# Nanobody mutations against an LprI-like domain

The target is the lysozyme inhibitor LprI-like N-terminal domain-containing protein of Agrobacterium bohemicum.

Target sequence: MMILALVCPAGAANAQGVCGDAANQRAINECYGTLYKQADSQLQATYDSLRKKLTPEAATRLRDAQRAWVAYKENWCALQSSTVENGSMYPSVLAQCLTQLTNEQLERLTYQNTCVEDVDCWPKR

Starting nanobody, numbered sequentially along the chain: DVQLVESGGGLVQPGGSLRLSCAASESIGSNYVMAWYRQGPGEQRELVAVIFSSGRARYADSVKGRFTISRDNAKNMVYLLMSNLRPEDTAVYYCNRYEADPWGQGTQVTVSS

The predicted pose of the binder on its target:
């Protein structure tokens, strides 16, 4: 009687990144770190562009909200990655969490940066 | 950094269609907000369409309902399908990451009767 090896379920087909095929864990960590740096850079550029378009009051509120969001992102991702924080996977798990939140914020800011004549548009100069 | 090459432009009659392509030199991934811009003769470059990392898109009012932006991350491509073209759509079209430098050479679209 042959015992079939259990095949790990291919359950979470969610956004398996471009980094899944890297040669080893160090390469995976560096790859996801690079993706985070790219997302963060685009968010910074979009934030800078949007701040210049907003009225002074709205720009101040955006700055305060963004500072609070940075603190939230850091604490949330520290919690989300805590189960692996002593392992070699920690940098990649952390970077993936940071990237996900950064992309969500980037969409919010880009929407406002491209917003014209909607009720949801923030006040602009 | 990422190099972007636009293609697919040409001469088309009013009411016609074209599909523009944007090839990236490296994986665009789902992280980048990508955009198409255009610049007509003597005009400033204007945003035409944006595709977010979520896959959601936004359009300038002048092209809404006629243009469709899409992306294929497996091929490192961004597309702009233009339908029901009008003479005022005549421009050089550029693809880029939203609000990034530098710019490619663009692709010329001419709509002429």

All structures and binding effects described here are predicted, and none has been measured.

## Phenylalanine 52 to tryptophan

The binder's Phe52, in CDR2, rests against the target's Glu107 and Thr110. Should it become tryptophan, recognition of the target is predicted to deteriorate. The variant cannot be placed reliably, perhaps because this helical surface has little room for a larger ring. The starting design remains the incumbent, the best design so far.

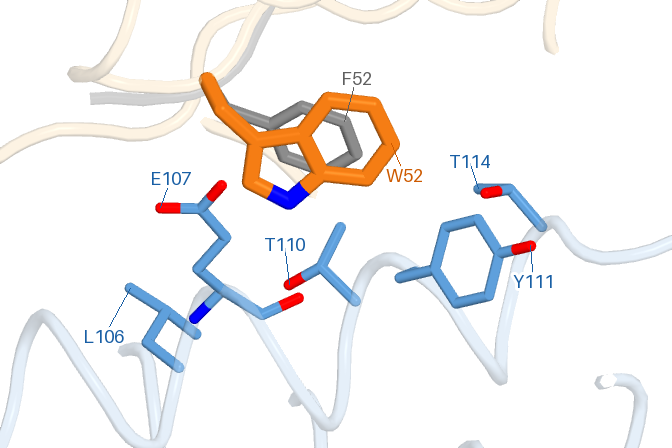
Phenylalanine 52 to tryptophan near target Glu107 and Thr110, with the old side chain gray, the new one orange and target residues blue. Here and below, any dashes link polar atoms that lie close in one sampled model; some don't hold up in repeat predictions, and the text doesn't count them.

## Alanine 100 to leucine

Ala100, in the binder's CDR3, has no lasting contact with the target. The leucine variant is predicted to bind much more strongly, and it becomes the incumbent. Leu100 reaches the target's Gln42, plausibly covering surface that a methyl group leaves exposed. Binder Asn31 and Glu99 also settle against target Leu35 and Ala45, respectively, although hydrogen bonds from binder Asn31 to target Asn103 and binder Tyr32 to target Gln38 disappear.

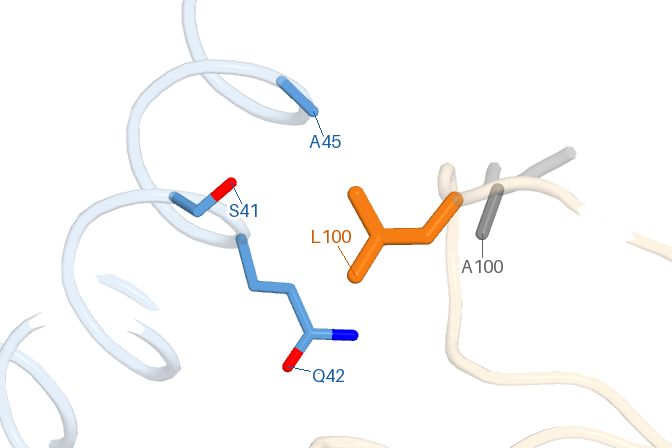
Alanine 100 to leucine, with target Ser41, Gln42 and Ala45.

## Tyrosine 32 to leucine, glutamate 99 to tyrosine, leucine 100 to asparagine

Binder Tyr32, in CDR1, lies against target Gln38 and Gln42, and binder Leu100 also meets Gln42. Binder Glu99 touches target Ala45 and Thr46 and hydrogen-bonds to Ser49 and Asn113. The three mutations leave the nanobody a much weaker binder in prediction, and none is kept. No dependable complex emerges. Losing nonpolar cover around target Gln42 may contribute, but the effects cannot be separated.

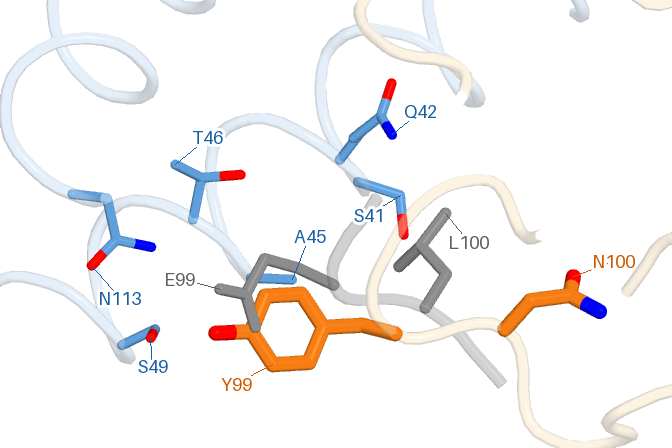
Glutamate 99 to tyrosine and leucine 100 to asparagine, laid onto the earlier design's pose, with target Gln42, Ala45, Thr46, Ser49 and Asn113.

## Asparagine 31 to tyrosine

Binder Asn31, in CDR1, touches target Leu35 and hydrogen-bonds to its backbone. Weaker binding is computed for tyrosine here, so the incumbent stays. The ring lies against target Gln38 instead, while binder Tyr32 leaves that residue for Asn103. New hydrogen bonds from binder Ser30 and Tyr32 apparently do not compensate. A compact amide seems better suited to reaching the helix backbone.

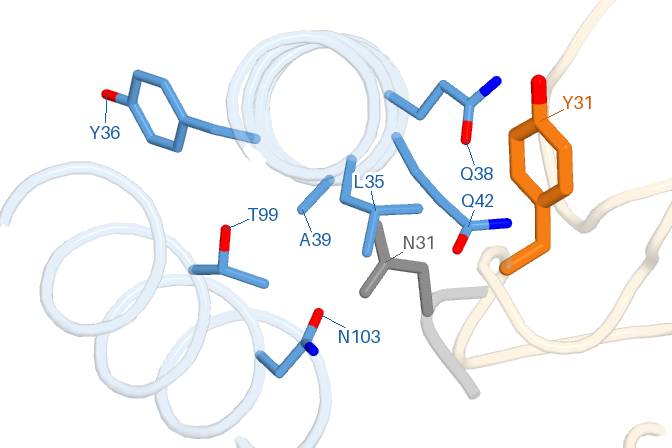
Asparagine 31 to tyrosine, with target Leu35, Gln38, Gln42 and Asn103.

## Glycine 29 to serine, leucine 100 to alanine

Binder Gly29 grazes target Val18, and binder Leu100 covers target Gln42. Modelled in complex with the target, the variant with serine and alanine is seemingly a much weaker binder, and it is dropped. Neither new residue holds a contact, and the packing against target Leu35 and Ala45 that arrived with Leu100 vanishes. This mirrors the earlier single mutation at position 100 and points to the missing leucine, though serine may contribute.

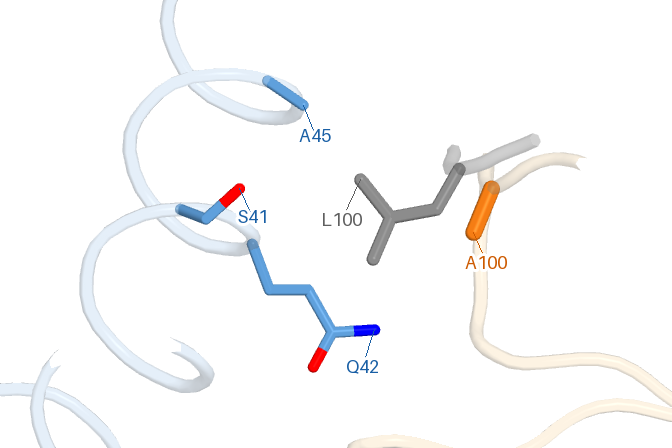
Leucine 100 to alanine, with target Ser41, Gln42 and Ala45.

## Phenylalanine 52 to tyrosine

Tyrosine adds a hydroxyl to the binder ring that meets target Glu107 and Thr110. With the incumbent as the baseline, the mutation lowers predicted affinity and is not kept. Tyr52 touches the same residues, so the contacts do not explain the loss. As with tryptophan, extra bulk or polarity may be unwelcome.

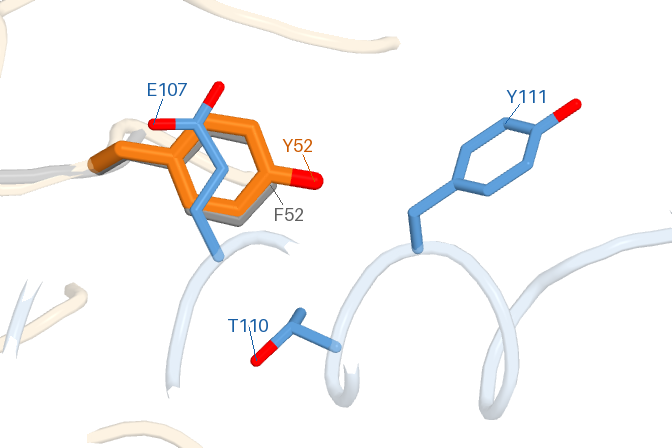
Phenylalanine 52 to tyrosine, with target Glu107, Thr110 and Tyr111.

## Serine 53 to threonine

Binder Ser53, in CDR2, only brushes target Asn103. Should it become threonine, recognition is expected to continue essentially unaltered. Thr53 sits more fully against that asparagine, but the added methyl group seems to earn little. The incumbent keeps serine.

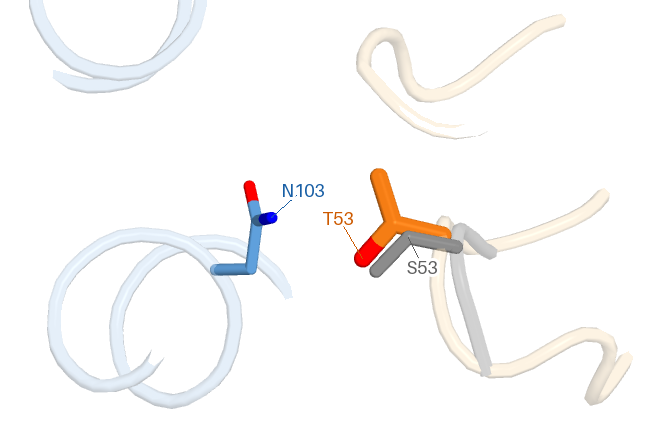
Serine 53 to threonine, with target Asn103.

## Isoleucine 28 to leucine

Binder Ile28, in CDR1, makes glancing contact with target Gln38. The leucine variant is predicted to bind much less strongly and is set aside. Leu28 has no persistent target contact, and binder Asn31 loses its packing against target Leu35. These small changes hardly explain so large an effect. Isoleucine branches closer to the backbone than leucine does, which may help shape the loop.

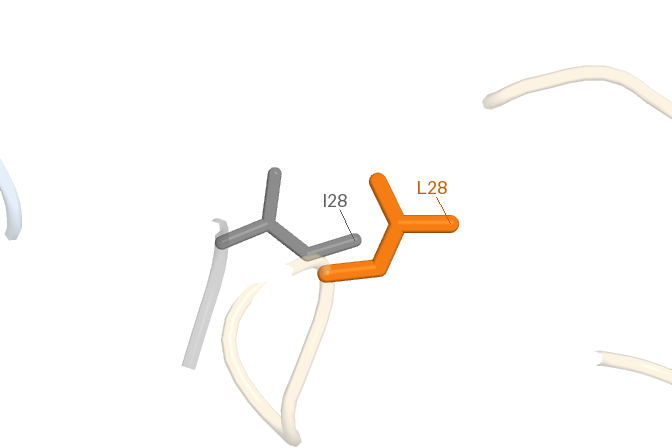
Isoleucine 28 to leucine, with no target residue close enough to be drawn.

## Valine 50 to alanine

Binder Val50, in CDR2, does not consistently touch the target. Trimming it to alanine leaves the nanobody a weaker binder in the model, so valine stays. Ala50 skims target Thr110, while binder Tyr98 trades target Thr114 for Leu106 and a hydrogen bond to Thr110. Binder Glu99 loses its hydrogen bonds, though binder Tyr32 regains its bond to target Gln38. Valine may work indirectly, supporting the residues that face the target.

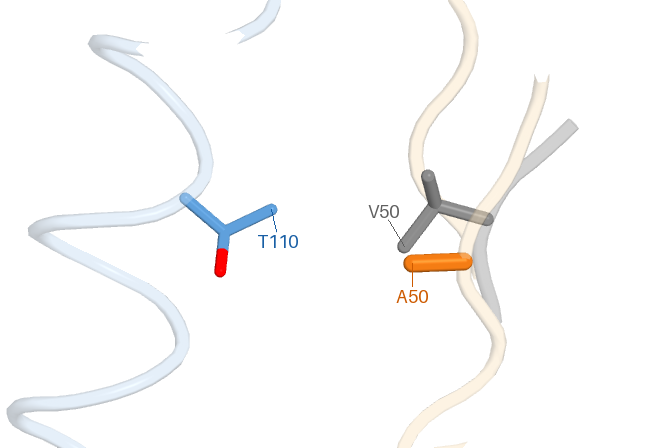
Valine 50 to alanine, with target Thr110.

## Asparagine 31 to proline, serine 54 to arginine, arginine 97 to isoleucine

Binder Asn31 hydrogen-bonds to the backbone of target Leu35, binder Ser54 hydrogen-bonds to target Glu107, and binder Arg97 lightly touches target Gln42. Much weaker binding is computed for the three mutations together, and the incumbent stands. The variant's position on the target is uncertain. Proline cannot donate a hydrogen bond, and arginine may crowd the site near target Glu107 despite its complementary charge, but no single cause is isolated.

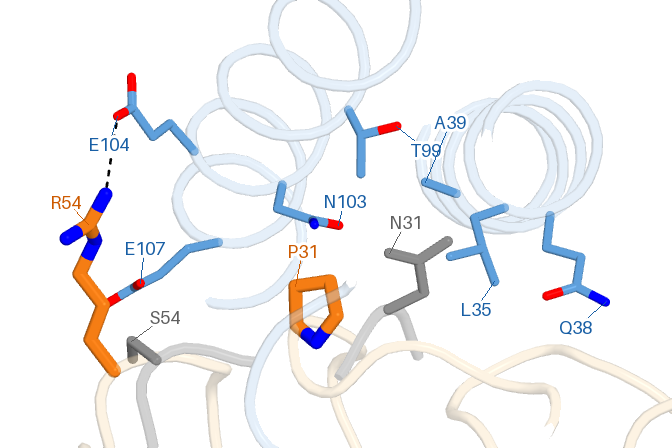
Asparagine 31 to proline and serine 54 to arginine, with target Leu35, Asn103 and Glu107.

## Asparagine 31 to isoleucine, tyrosine 32 to glutamine, valine 33 to tyrosine

These consecutive CDR1 residues all meet the target: Asn31 at target Leu35, Tyr32 at target Gln38 and Gln42, and Val33 at target Leu106, with a bond from its backbone to Gln42. As modelled, the triple variant is seemingly a much weaker binder, and it is discarded. It yields no trustworthy binding arrangement. Removing an amide and a ring while enlarging the valine probably spoils the loop's fit, although each mutation's share is unknown.

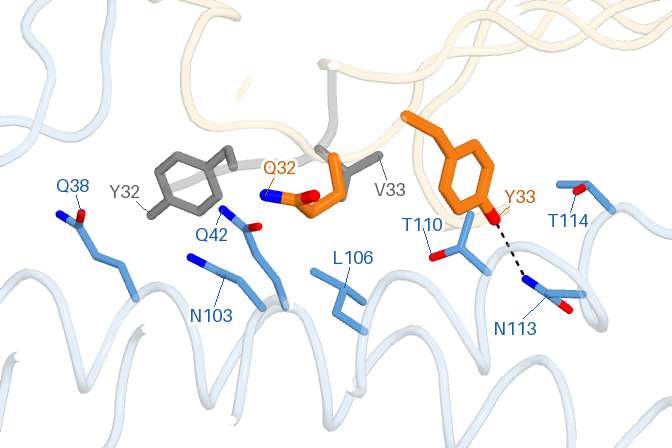
Valine 33 to tyrosine and tyrosine 32 to glutamine, with target Gln38, Gln42, Leu106 and Thr110.

## Tyrosine 98 to phenylalanine, glutamate 99 to leucine

Binder Tyr98, in CDR3, lies against target Thr110 and Thr114, hydrogen-bonds to Asn113, and bonds through its backbone to Gln42. Binder Glu99 touches target Ala45 and Thr46 and bonds to Ser49 and Asn113. Relative to the incumbent, the pair of mutations raises predicted affinity, and the variant takes its place.

The binder shifts, and its Asn31 regains the bond to target Asn103. Phe98 keeps the backbone bond and the contacts with the target threonines, and now rests against target Asn113. Leu99 still meets target Ala45 and Thr46. The lost side-chain hydrogen bonds may have repaid little of the cost of taking polar groups out of water, but neither mutation can be credited alone.

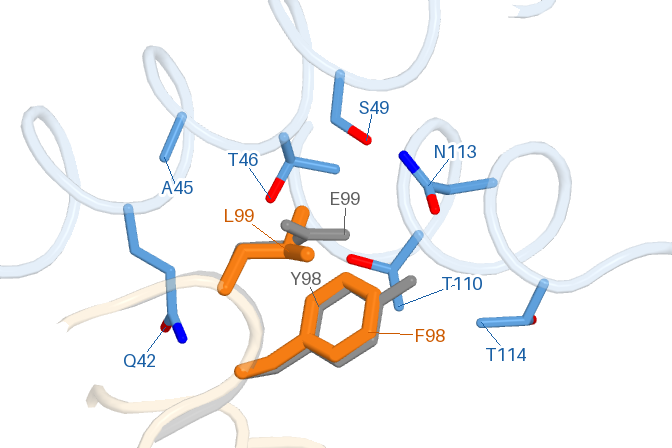
Tyrosine 98 to phenylalanine and glutamate 99 to leucine, with target Ala45, Thr46, Thr110, Asn113 and Thr114.

## Serine 53 to arginine

Binder Ser53 again has only marginal contact with target Asn103. Should it become arginine, predicted recognition will stay about the same. Arg53 leans on that asparagine and the binder moves, gaining contacts with target Tyr111 and Ser49, exchanging others at Thr114, and losing the bond from binder Asn31 to target Asn103. The position seems to have room to spare. The incumbent is unchanged.

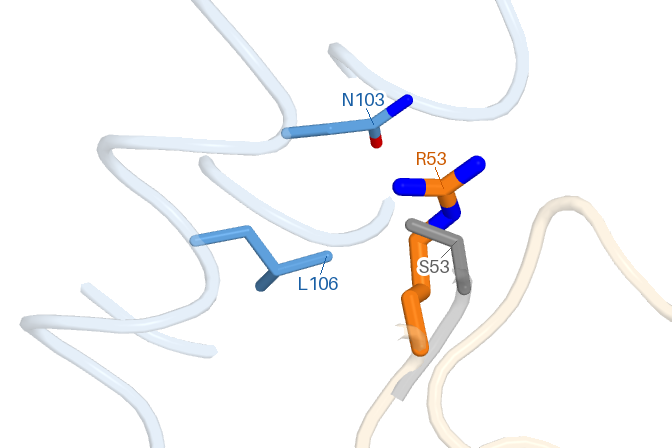
Serine 53 to arginine, with target Asn103 and Leu106.

## Serine 53 to aspartate

This mutation puts a negative charge on the binder where serine brushes target Asn103. The aspartate variant is predicted to bind less strongly and is not adopted. The binder shifts, but Asp53 makes the same faint contact. Since threonine and arginine are tolerated, repulsion from the target's nearby Glu104 and Glu107 is a likelier cause than size.

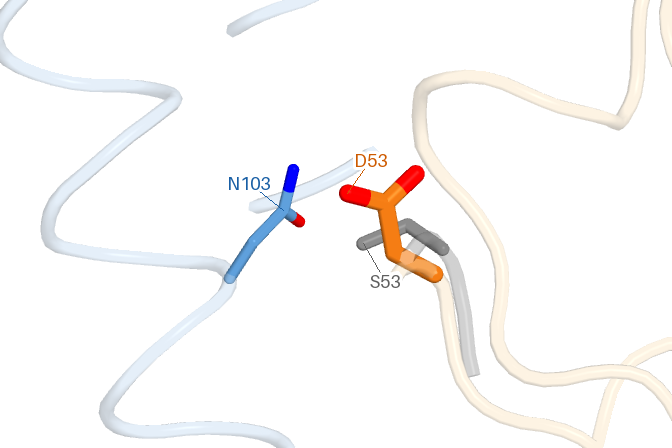
Serine 53 to aspartate, with target Asn103.

## Serine 27 to tyrosine, glycine 29 to valine, phenylalanine 52 to methionine

Binder Ser27 and Gly29 have no stable target contact in the incumbent, while Phe52 meets target Glu107 and Thr110. The three mutations leave the nanobody a stronger binder by prediction, and all are carried forward.

Tyr27 and Val29 also lack steady contacts, and Met52 keeps the partners of phenylalanine. As the binder repositions, its Tyr32 bonds to target Gln38 and its Asn31 releases target Asn103. Flexible methionine may fit the helix more easily than a ring, or the other mutations may steady CDR1. This variant cannot distinguish the two explanations.

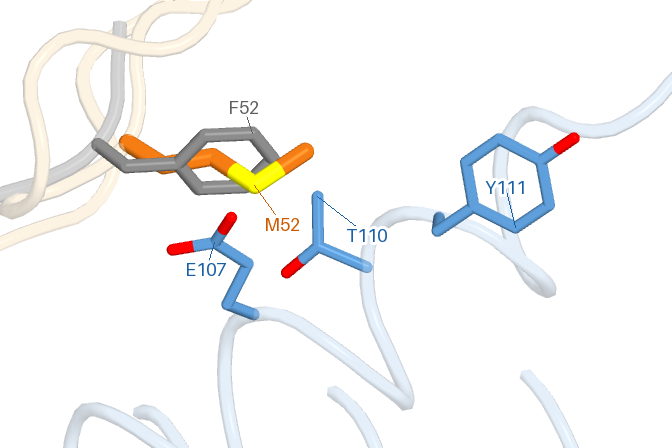
Phenylalanine 52 to methionine, with target Glu107, Thr110 and Tyr111.

## Isoleucine 28 to aspartate, arginine 58 to threonine, arginine 97 to tyrosine

Binder Ile28 now rests on target Val18. Binder Arg58 lies along target Tyr111 and hydrogen-bonds to the backbone and side chain of Thr114, while binder Arg97 grazes target Gln42. Much weaker binding is computed for the combination, which is not retained. The model finds no convincing placement. Aspartate suits a nonpolar neighbor poorly and threonine lacks arginine's reach, but any of the mutations could be responsible.

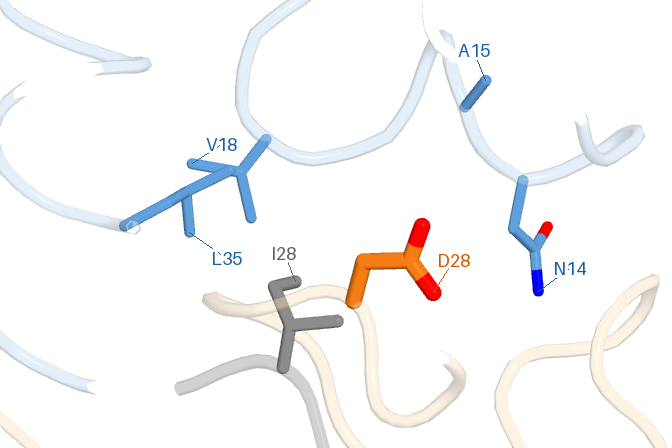
Isoleucine 28 to aspartate, with target Asn14, Ala15, Val18 and Leu35.

## Phenylalanine 98 to glutamine

Binder Phe98 covers target Thr110, Asn113 and Thr114, and its backbone bonds to target Gln42. Modelled with the target, the glutamine variant is seemingly a much weaker binder, so phenylalanine stays. The complex is no longer well defined. Both tyrosine and phenylalanine support an interface here, which suggests that the broad aromatic face matters more than the ability to form side-chain hydrogen bonds.

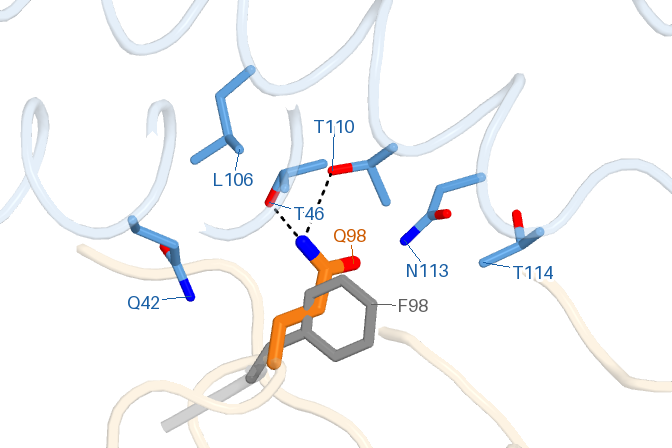
Phenylalanine 98 to glutamine, with target Gln42, Thr110, Asn113 and Thr114.

## Leucine 99 to asparagine

Binder Leu99 sits against target Ala45 and Thr46. With the incumbent as the baseline, asparagine keeps predicted affinity about level. Asn99 still touches target Ala45 and forms hydrogen bonds to Thr46 and Asn113, so polar bonding seems able to stand in for nonpolar contact here. The incumbent keeps leucine.

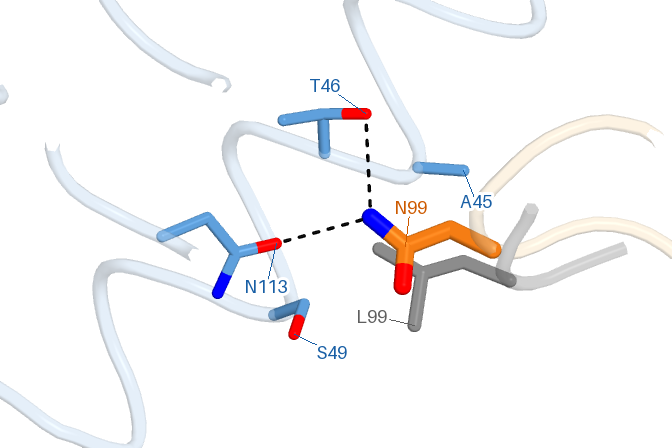
Leucine 99 to asparagine, with target Ala45, Thr46, Ser49 and Asn113.

## The resulting design

The best design carries serine 27 to tyrosine, glycine 29 to valine, phenylalanine 52 to methionine, tyrosine 98 to phenylalanine, glutamate 99 to leucine and alanine 100 to leucine. It is predicted to bind far more strongly than the starting nanobody, and its interface is modelled with confidence.

Final sequence: DVQLVESGGGLVQPGGSLRLSCAASEYIVSNYVMAWYRQGPGEQRELVAVIMSSGRARYADSVKGRFTISRDNAKNMVYLLMSNLRPEDTAVYYCNRFLLDPWGQGTQVTVSS

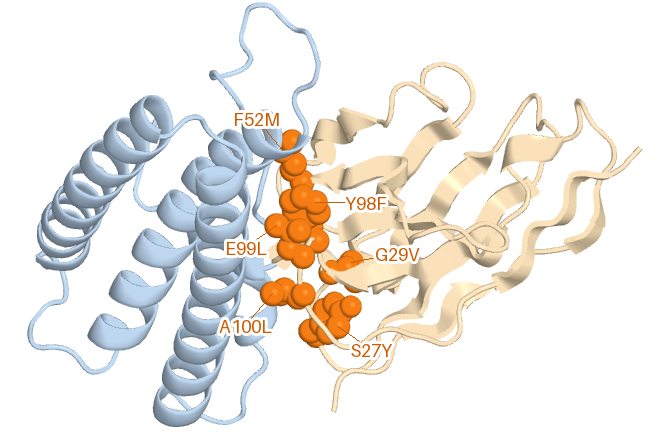
The whole final complex, with the target pale blue, the binder pale orange and side chains that differ from the start as orange spheres.

## What this target wants from a binder

The predictions favor a binder that covers a mostly helical surface with nonpolar side chains and a few well-placed polar groups. Target Gln42 is central, bonding to the backbones of binder Val33 and Phe98 and touching binder Tyr32 and Leu100. The clearest preferences in CDR3 are leucine over alanine at position 100 and an aromatic ring at 98, against target Thr110, Asn113 and Thr114. Position 99 accepts leucine or asparagine.

In CDR1, the models favor isoleucine at 28, near target Val18, and asparagine at 31, bonded to the backbone of target Leu35. Binder Tyr32 and Val33 are worth preserving, though they change only in combination with other mutations.

In CDR2, the favored residues are valine at 50 and a nonpolar side chain no larger than phenylalanine at 52, where methionine belongs to the best combination. Position 53 tolerates serine, threonine or arginine. Target Glu107 pairs with binder Ser54 and forms a salt bridge with binder Arg56, while binder Arg58 holds target Tyr111 and Thr114. None of these polar binder residues is tested alone.

The predictions argue against tryptophan or tyrosine at binder position 52, aspartate at 53, tyrosine at 31, alanine at 50, glutamine at 98 and even the conservative leucine at 28.